Engineer: The target is a YCII-related domain-containing protein from Alphaproteobacteria.

Target sequence: MHYALLIHEPEAESYPDGESGQAWLDILAAHTAYGQEMGAAGVFVGGAGLKRTDAATTVRVTPQGRTVHDGPYAETREQLGGLYMIDVPDLDAAIEWAKKLPIARTGSIEIRPMLPPPPQG

Starting minibinder: VKLTPDEERFKRYLLLIARSIIKIGDDRNDSVETVGKMLAGAYAQAVREARAYPPEAGEVALRAFVDLASELLAEYARRKA

The predicted pose of the binder on its target:
Amino acid sequence: MHYALLIHEPEAESYPDGESGQAWLDILAAHTAYGQEMGAAGVFVGGAGLKRTDAATTVRVTPQGRTVHDGPYAETREQLGGLYMIDVPDLDAAIEWAKKLPIARTGSIEIRPMLPPPPQG
Amino acid sequence: VKLTPDEERFKRYLLLIARSIIKIGDDRNDSVETVGKMLAGAYAQAVREARAYPPEAGEVALRAFVDLASELLAEYARRKA
Repeated sequence: MHYALLIHEPEAESYPDGESGQAWLDILAAHTAYGQEMGAAGVFVGGAGLKRTDAATTVRVTPQGRTVHDGPYAETREQLGGLYMIDVPDLDAAIEWAKKLPIARTGSIEIRPMLPPPPQG
Repeated sequence: VKLTPDEERFKRYLLLIARSIIKIGDDRNDSVETVGKMLAGAYAQAVREARAYPPEAGEVALRAFVDLASELLAEYARRKA
């Protein structure tokens, strides 16, 4: 069963010195090691870390057309910082992986079952 | 070879990965083979990432990773014996 692990952290509090800070370097290394742990267990499907929200661009789609603006789709307390996609037997297994997921200070890992591949034919 | 501050940071990042993998192995009581597999995967990823830097700098950082990882794995193996 494929699950997405969606990682949310309060980016200003977690990484006060930004991408140049030690907290950022530490969390990147921890996530790389965690990804290797998933790989060794045969559960890693994919993943990526994301830049901070000041690097985000949003395209809005309405009946009137499409518009572009700087920034994330909404202002939030915790910001999406990255994701993993894993292949595990069930939700309990996904929860155990989420409990081990590196978080710098505080945060939330949303576990979302992924849609199956589209039907053939 | 004299590394720029960014290249030194890349090297430090690689060394942190090696130490984090050993910490995971210790925490999970993993076999030497499993930890070795994790280090090998980390090296393959580091090779791809090193392409963002001049070849000489990338080679220095990758060599530092291999040297530390080899030393840490040998020590890990002794603890598991």

Analyst: All structures and binding outcomes here are computed predictions, and none is an experimental measurement.

Engineer: With the starting design as the reference, what does S20V do? Binder S20, in helix 1, only grazes target A29, A30 and A33.

Analyst: The mutant shows a large predicted loss, and no reliable bound arrangement emerges. Valine branches close to the backbone and has no polar group, so it may fit poorly against the target helix, even beside alanines.

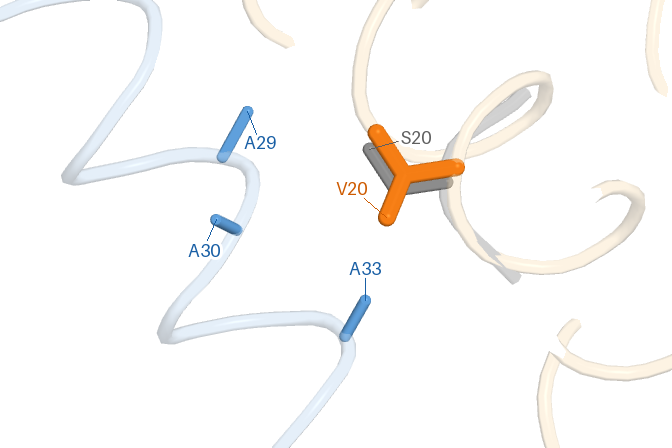
S20V near target A29, A30 and A33, with the old side chain gray, the new one orange and target residues blue. In every panel, a dashed line is a polar contact in that particular model; a bond that most other predictions lack is treated as absent in the text.

Engineer: What about I21H? This helix 1 isoleucine rests against target A33 and Q36.

Analyst: Predicted binding is much weaker, and the binder's placement becomes uncertain. A flat, polar ring is probably a poor substitute for an aliphatic side chain against the methyl group of A33.

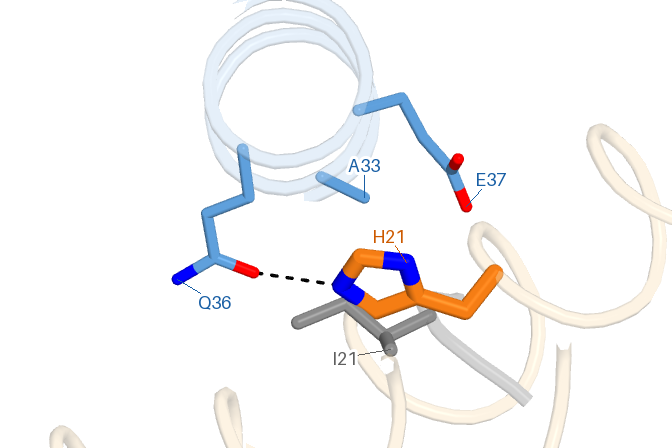
I21H beside target A33, Q36 and E37.

Engineer: In helix 2, G41 brushes target Q36, and Q45 hydrogen-bonds to it. How does G41N/Q45S fare?

Analyst: It scores far below the reference, without a dependable model of the complex. Serine may be too short to reach Q36, and asparagine may crowd the space glycine leaves. Either edit could be responsible.

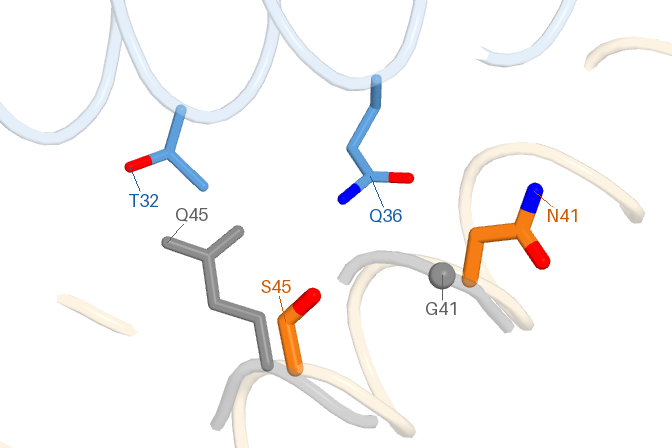
G41N/Q45S with target T32 and Q36.

Engineer: And R9Q? In helix 1, R9 hydrogen-bonds to the backbone of target loop residues E19, S20 and G21, and lies against target S20 and L25.

Analyst: The predicted effect is strongly negative. Glutamine keeps the L25 contact but loses the bonds to the loop. It likely lacks the reach and the array of hydrogen-bond donors that let arginine engage several backbone carbonyls together.

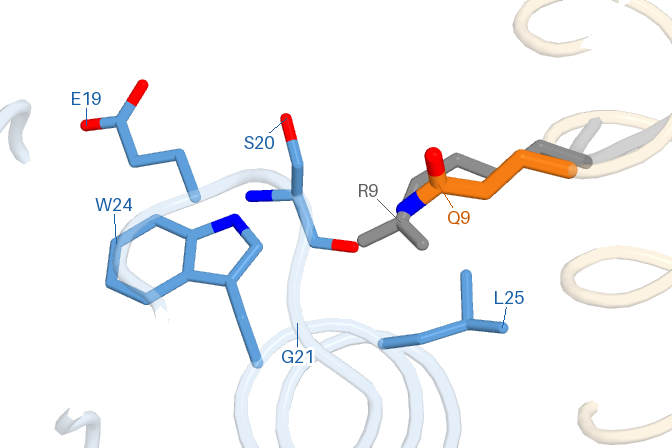
R9Q with target E19, S20, G21, W24 and L25.

Engineer: What happens with G41H/A42N? Both sit in helix 2 by target Q36, which G41 skims and A42 holds through packing and a backbone hydrogen bond.

Analyst: The pair is predicted to destabilize the complex severely, leaving no trustworthy pose. Larger side chains may keep helix 2 from approaching the target, though their separate effects are unknown.

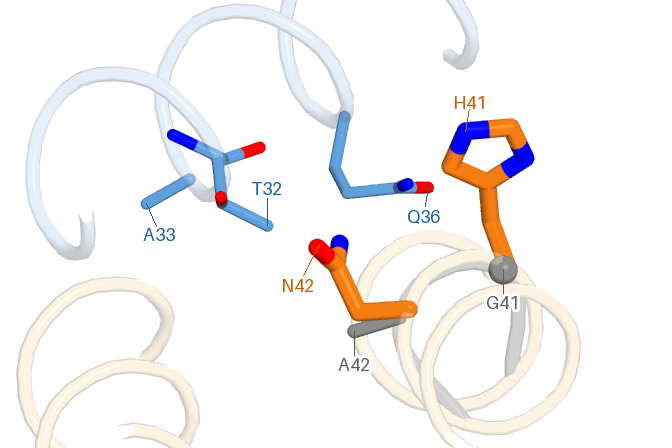
G41H/A42N laid onto the earlier design's pose, with target T32, A33 and Q36.

Engineer: Consider R28K/Q45G. R28, in helix 1, forms a salt bridge with target E37 and touches the like-charged target K100. Binder Q45 hydrogen-bonds to target Q36.

Analyst: This brings a large predicted loss, and the new contacts cannot be read with confidence. Lysine keeps the charge but changes its geometry, while glycine removes the amide and may loosen helix 2. The blame cannot be divided between them.

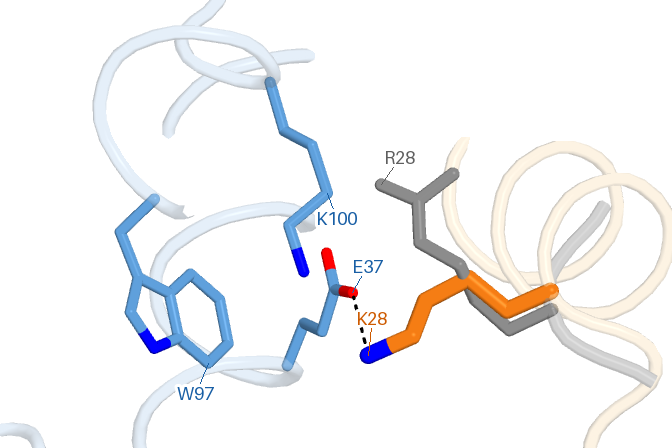
The R28K edit with target E37, W97 and K100.

Engineer: How about A42Y alone, at the alanine that nestles against target Q36?

Analyst: Predicted binding is far weaker, with no settled docking arrangement. Together with the mutant containing A42N, this suggests that the site has little room beyond a methyl group.

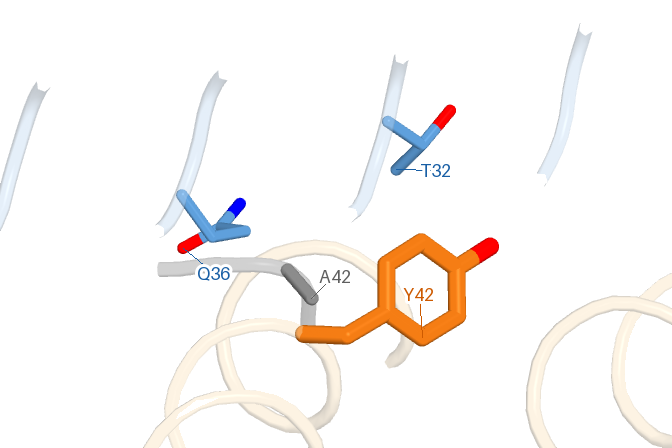
A42Y beside target T32 and Q36.

Engineer: Binder I17, in helix 1, contacts target A29 and T32. What does I17E do?

Analyst: It scores far below the reference, and its position on the target is unresolved. A likely cost is burying a carboxylate against small, uncharged residues that offer no compensating positive charge.

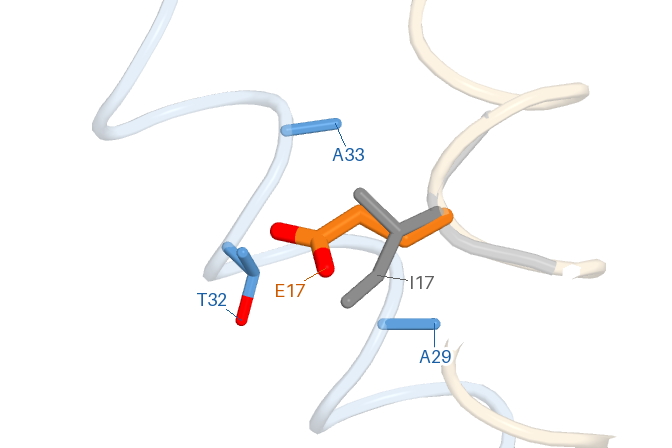
I17E laid onto the earlier design's pose, with target A29, T32 and A33.

Engineer: Its neighbor L16 covers target L25 and A29. What about L16N?

Analyst: The predicted loss is large, and the complex is no longer well defined. A shorter, polar side chain presumably cannot replace leucine's cover over this hydrophobic patch.

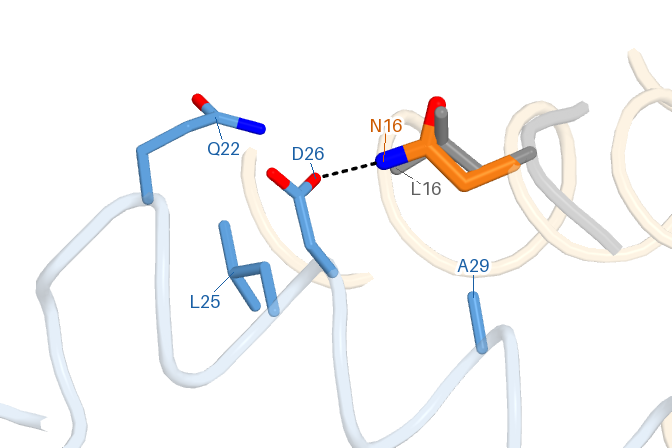
L16N with target Q22, L25, D26 and A29.

Engineer: What does R9L do to the arginine that spans the target's loop and L25?

Analyst: The effect on predicted binding is strongly negative. Leucine touches L25 but makes no bonds to the loop. Elsewhere, binder R12 gains a hydrogen bond to target Q22, binder D30 comes near the like-charged target E37, and binder L16 loses target A29. As with glutamine, touching L25 seems insufficient without the loop.

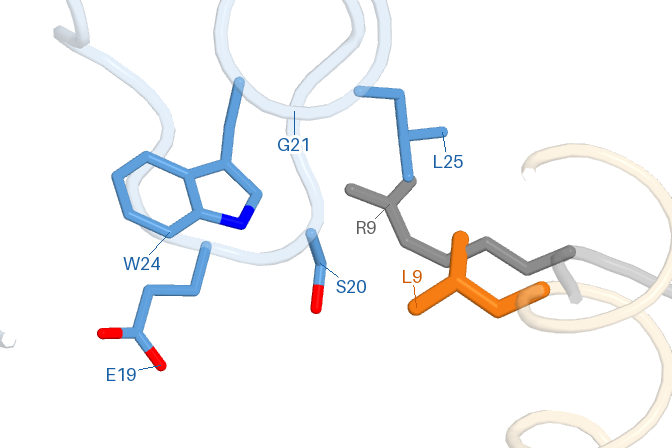
R9L with target E19, S20, G21, W24 and L25.

Engineer: And R9E, reversing the charge facing that loop?

Analyst: It is predicted to destabilize the complex greatly, so the starting design remains the reference. No convincing pose appears. Glutamate cannot donate the bonds to the loop and may be repelled by target E19. All three replacements point to a need for arginine's donors.

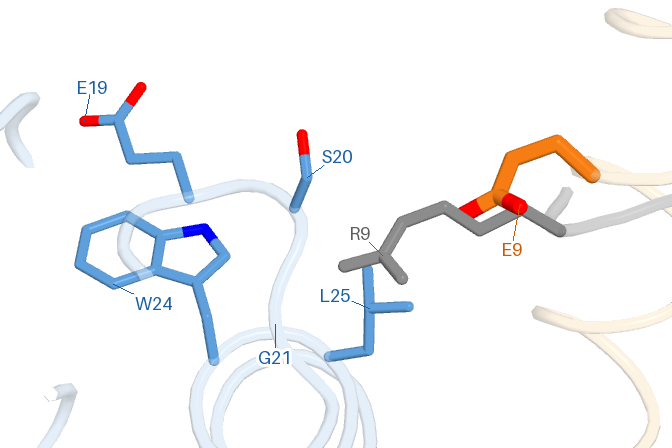
R9E with target E19, S20, G21, W24 and L25.

Engineer: What about S20N, at the binder serine that lightly touches target A29, A30 and A33?

Analyst: That gives a predicted gain, and the mutant becomes the reference. Asparagine settles against A30. It reaches farther than serine, stays polar and avoids valine's early branch, which may let it fill the gap without crowding.

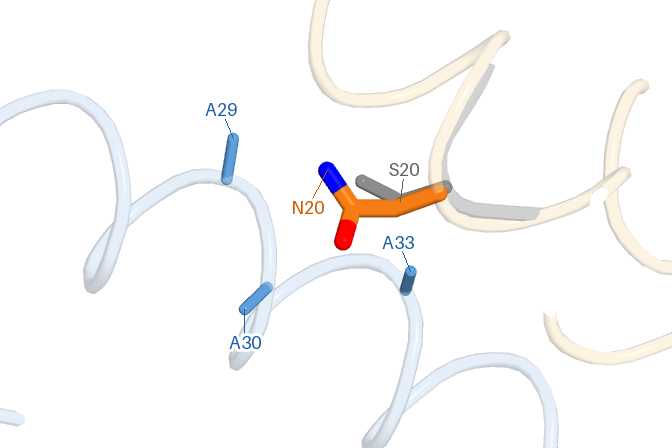
S20N beside target A29, A30 and A33.

Engineer: How does I17Y/R28S compare? Binder I17 meets target A29 and T32, while R28 pairs with target E37 and touches K100.

Analyst: It scores far below the new reference and is dropped. Tyrosine contacts target T32, A33 and Q36 and hydrogen-bonds to Q36, while binder A42 loses its packing there. Serine hydrogen-bonds to E37, but the salt bridge is gone. The ring's bulk, the missing charge or both may outweigh the added contacts.

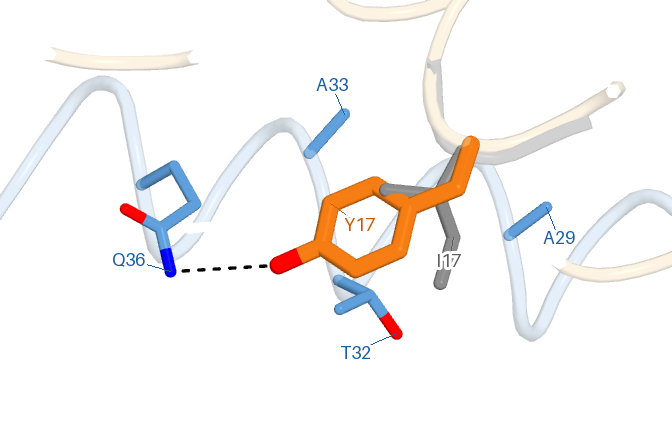
The I17Y edit with target A29, T32, A33 and Q36.

Engineer: What of D26Y/A74S? Neither binder D26, in helix 1, nor A74, in helix 3, has a consistent target contact.

Analyst: Predicted binding is essentially unchanged, and the reference stays. Neither new side chain engages the target, which probably explains the tolerance.

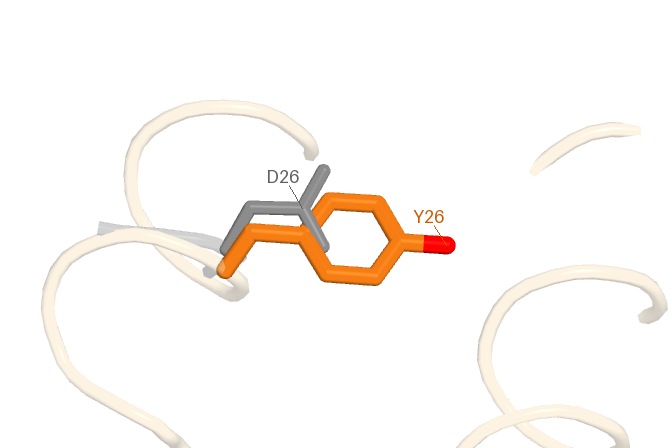
The D26Y edit, with no target residue close enough to draw.

Engineer: And I17V/D30T? I17 sits on target A29 and T32, while D30, in a binder loop, has no lasting contact with the target.

Analyst: Predicted binding is stronger, and both edits join S20N in the reference. Valine keeps A29 and T32, threonine makes no steady contact, and binder R28 now also packs against target E37. A smaller hydrophobic residue may fit more comfortably, or removing a negative charge may ease the approach to E37. No mutant separates these possibilities.

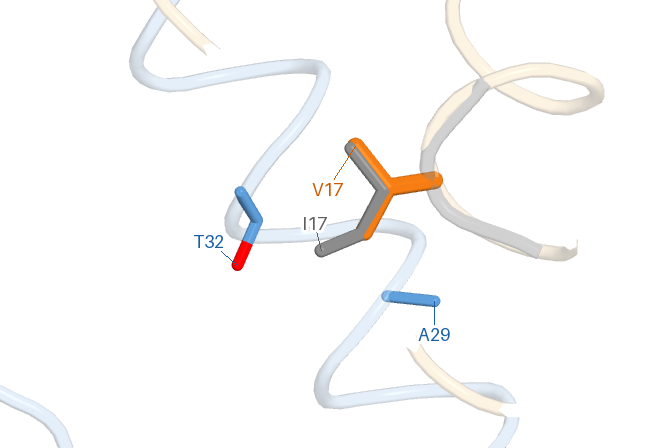
The I17V edit with target A29 and T32.

Engineer: What does R12K/V17Q do? In helix 1, R12 leans on target L25, and V17 on target A29 and T32.

Analyst: It produces a large predicted loss and is not kept. Lysine retains L25 and hydrogen-bonds to target Q22. Glutamine hydrogen-bonds to T32 and touches T32 and A33, and binder Y13 adds packing on T32. However, binder G41 and Q45 lose their hydrogen bonds to target Q36. A longer polar residue at 17 may disturb the fit, consistent with the glutamate and tyrosine mutants, though R12K could contribute.

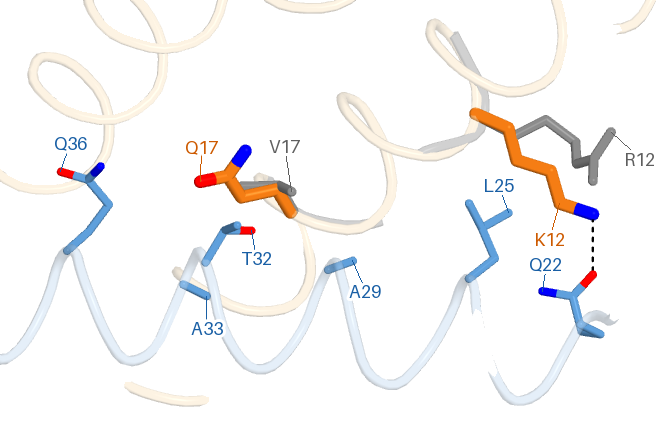
R12K/V17Q with target Q22, L25, A29, T32, A33 and Q36.

Engineer: Binder K37, in helix 2, just reaches target A40. What about K37R?

Analyst: It scores level with the reference, so lysine stays. Arginine makes the same glancing contact, suggesting that either long, positive side chain serves at this edge.

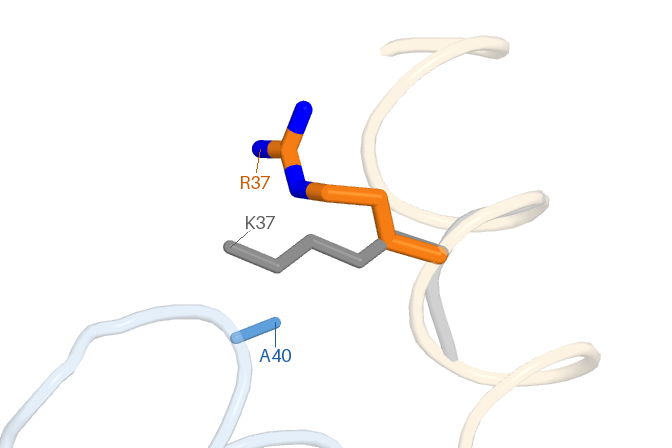
K37R near target A40.

Engineer: And N29D, at a binder loop residue with no regular target partner?

Analyst: The predicted effect is neutral, and the edit is left out. Aspartate finds no steady partner either, so its charge probably matters little here.

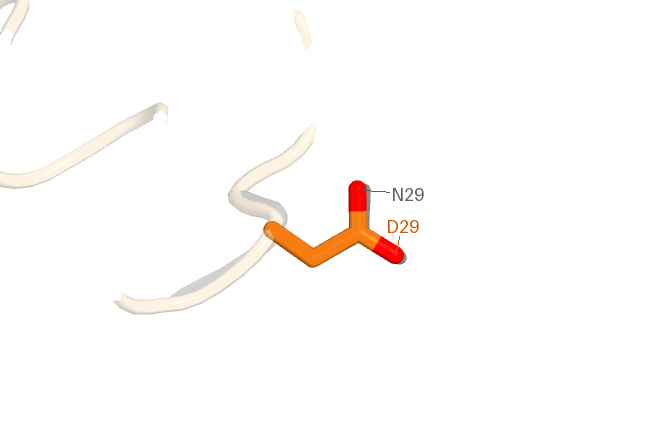
N29D, with no target residue near enough to show.

Engineer: Which design comes out best overall?

Analyst: The S20N/I17V/D30T mutant, which has a confidently modelled interface and much stronger predicted binding than the start.

Its sequence: VKLTPDEERFKRYLLLVARNIIKIGDDRNTSVETVGKMLAGAYAQAVREARAYPPEAGEVALRAFVDLASELLAEYARRKA

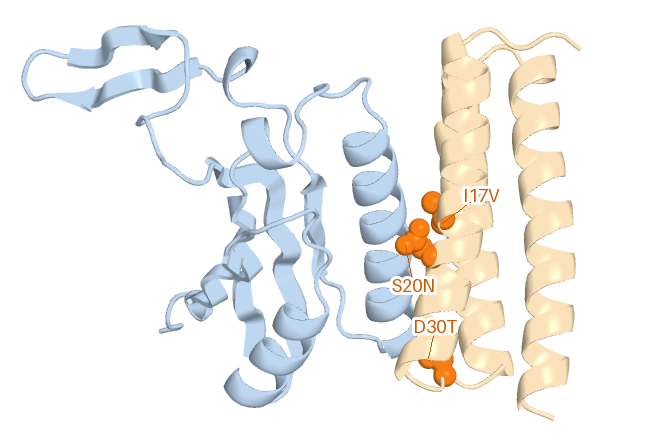
The whole final complex, with the target pale blue, the binder pale orange and the side chains changed by I17V, S20N and D30T as orange spheres.

Engineer: What does this target want from a binder?

Analyst: The predictions favor close packing along the target's alanine-rich helix, with a polar anchor at each end. At one end, binder R9 donates hydrogen bonds to the backbone of target E19, S20 and G21. At the other, binder R28 pairs with target E37, although the case for arginine there rests on combined edits.

Between them, binder positions 16, 17 and 21 favor aliphatic side chains against target L25, A29, T32 and A33, with valine or isoleucine at 17. Binder position 20 does best with asparagine, reaching target A30. Binder Y13 and I24 also pack along this stretch, with Y13 hydrogen-bonding to target T32, but no mutant tests them. On helix 2, the models favor small residues at 41 and 42 and glutamine at 45, gathered with M38 around target Q36.

The predictions argue against replacing R9, putting polar or charged groups into the aliphatic positions, using valine at 20, or adding bulk where helix 2 meets Q36. They also favor preserving the existing fit over adding hydrogen bonds at its expense.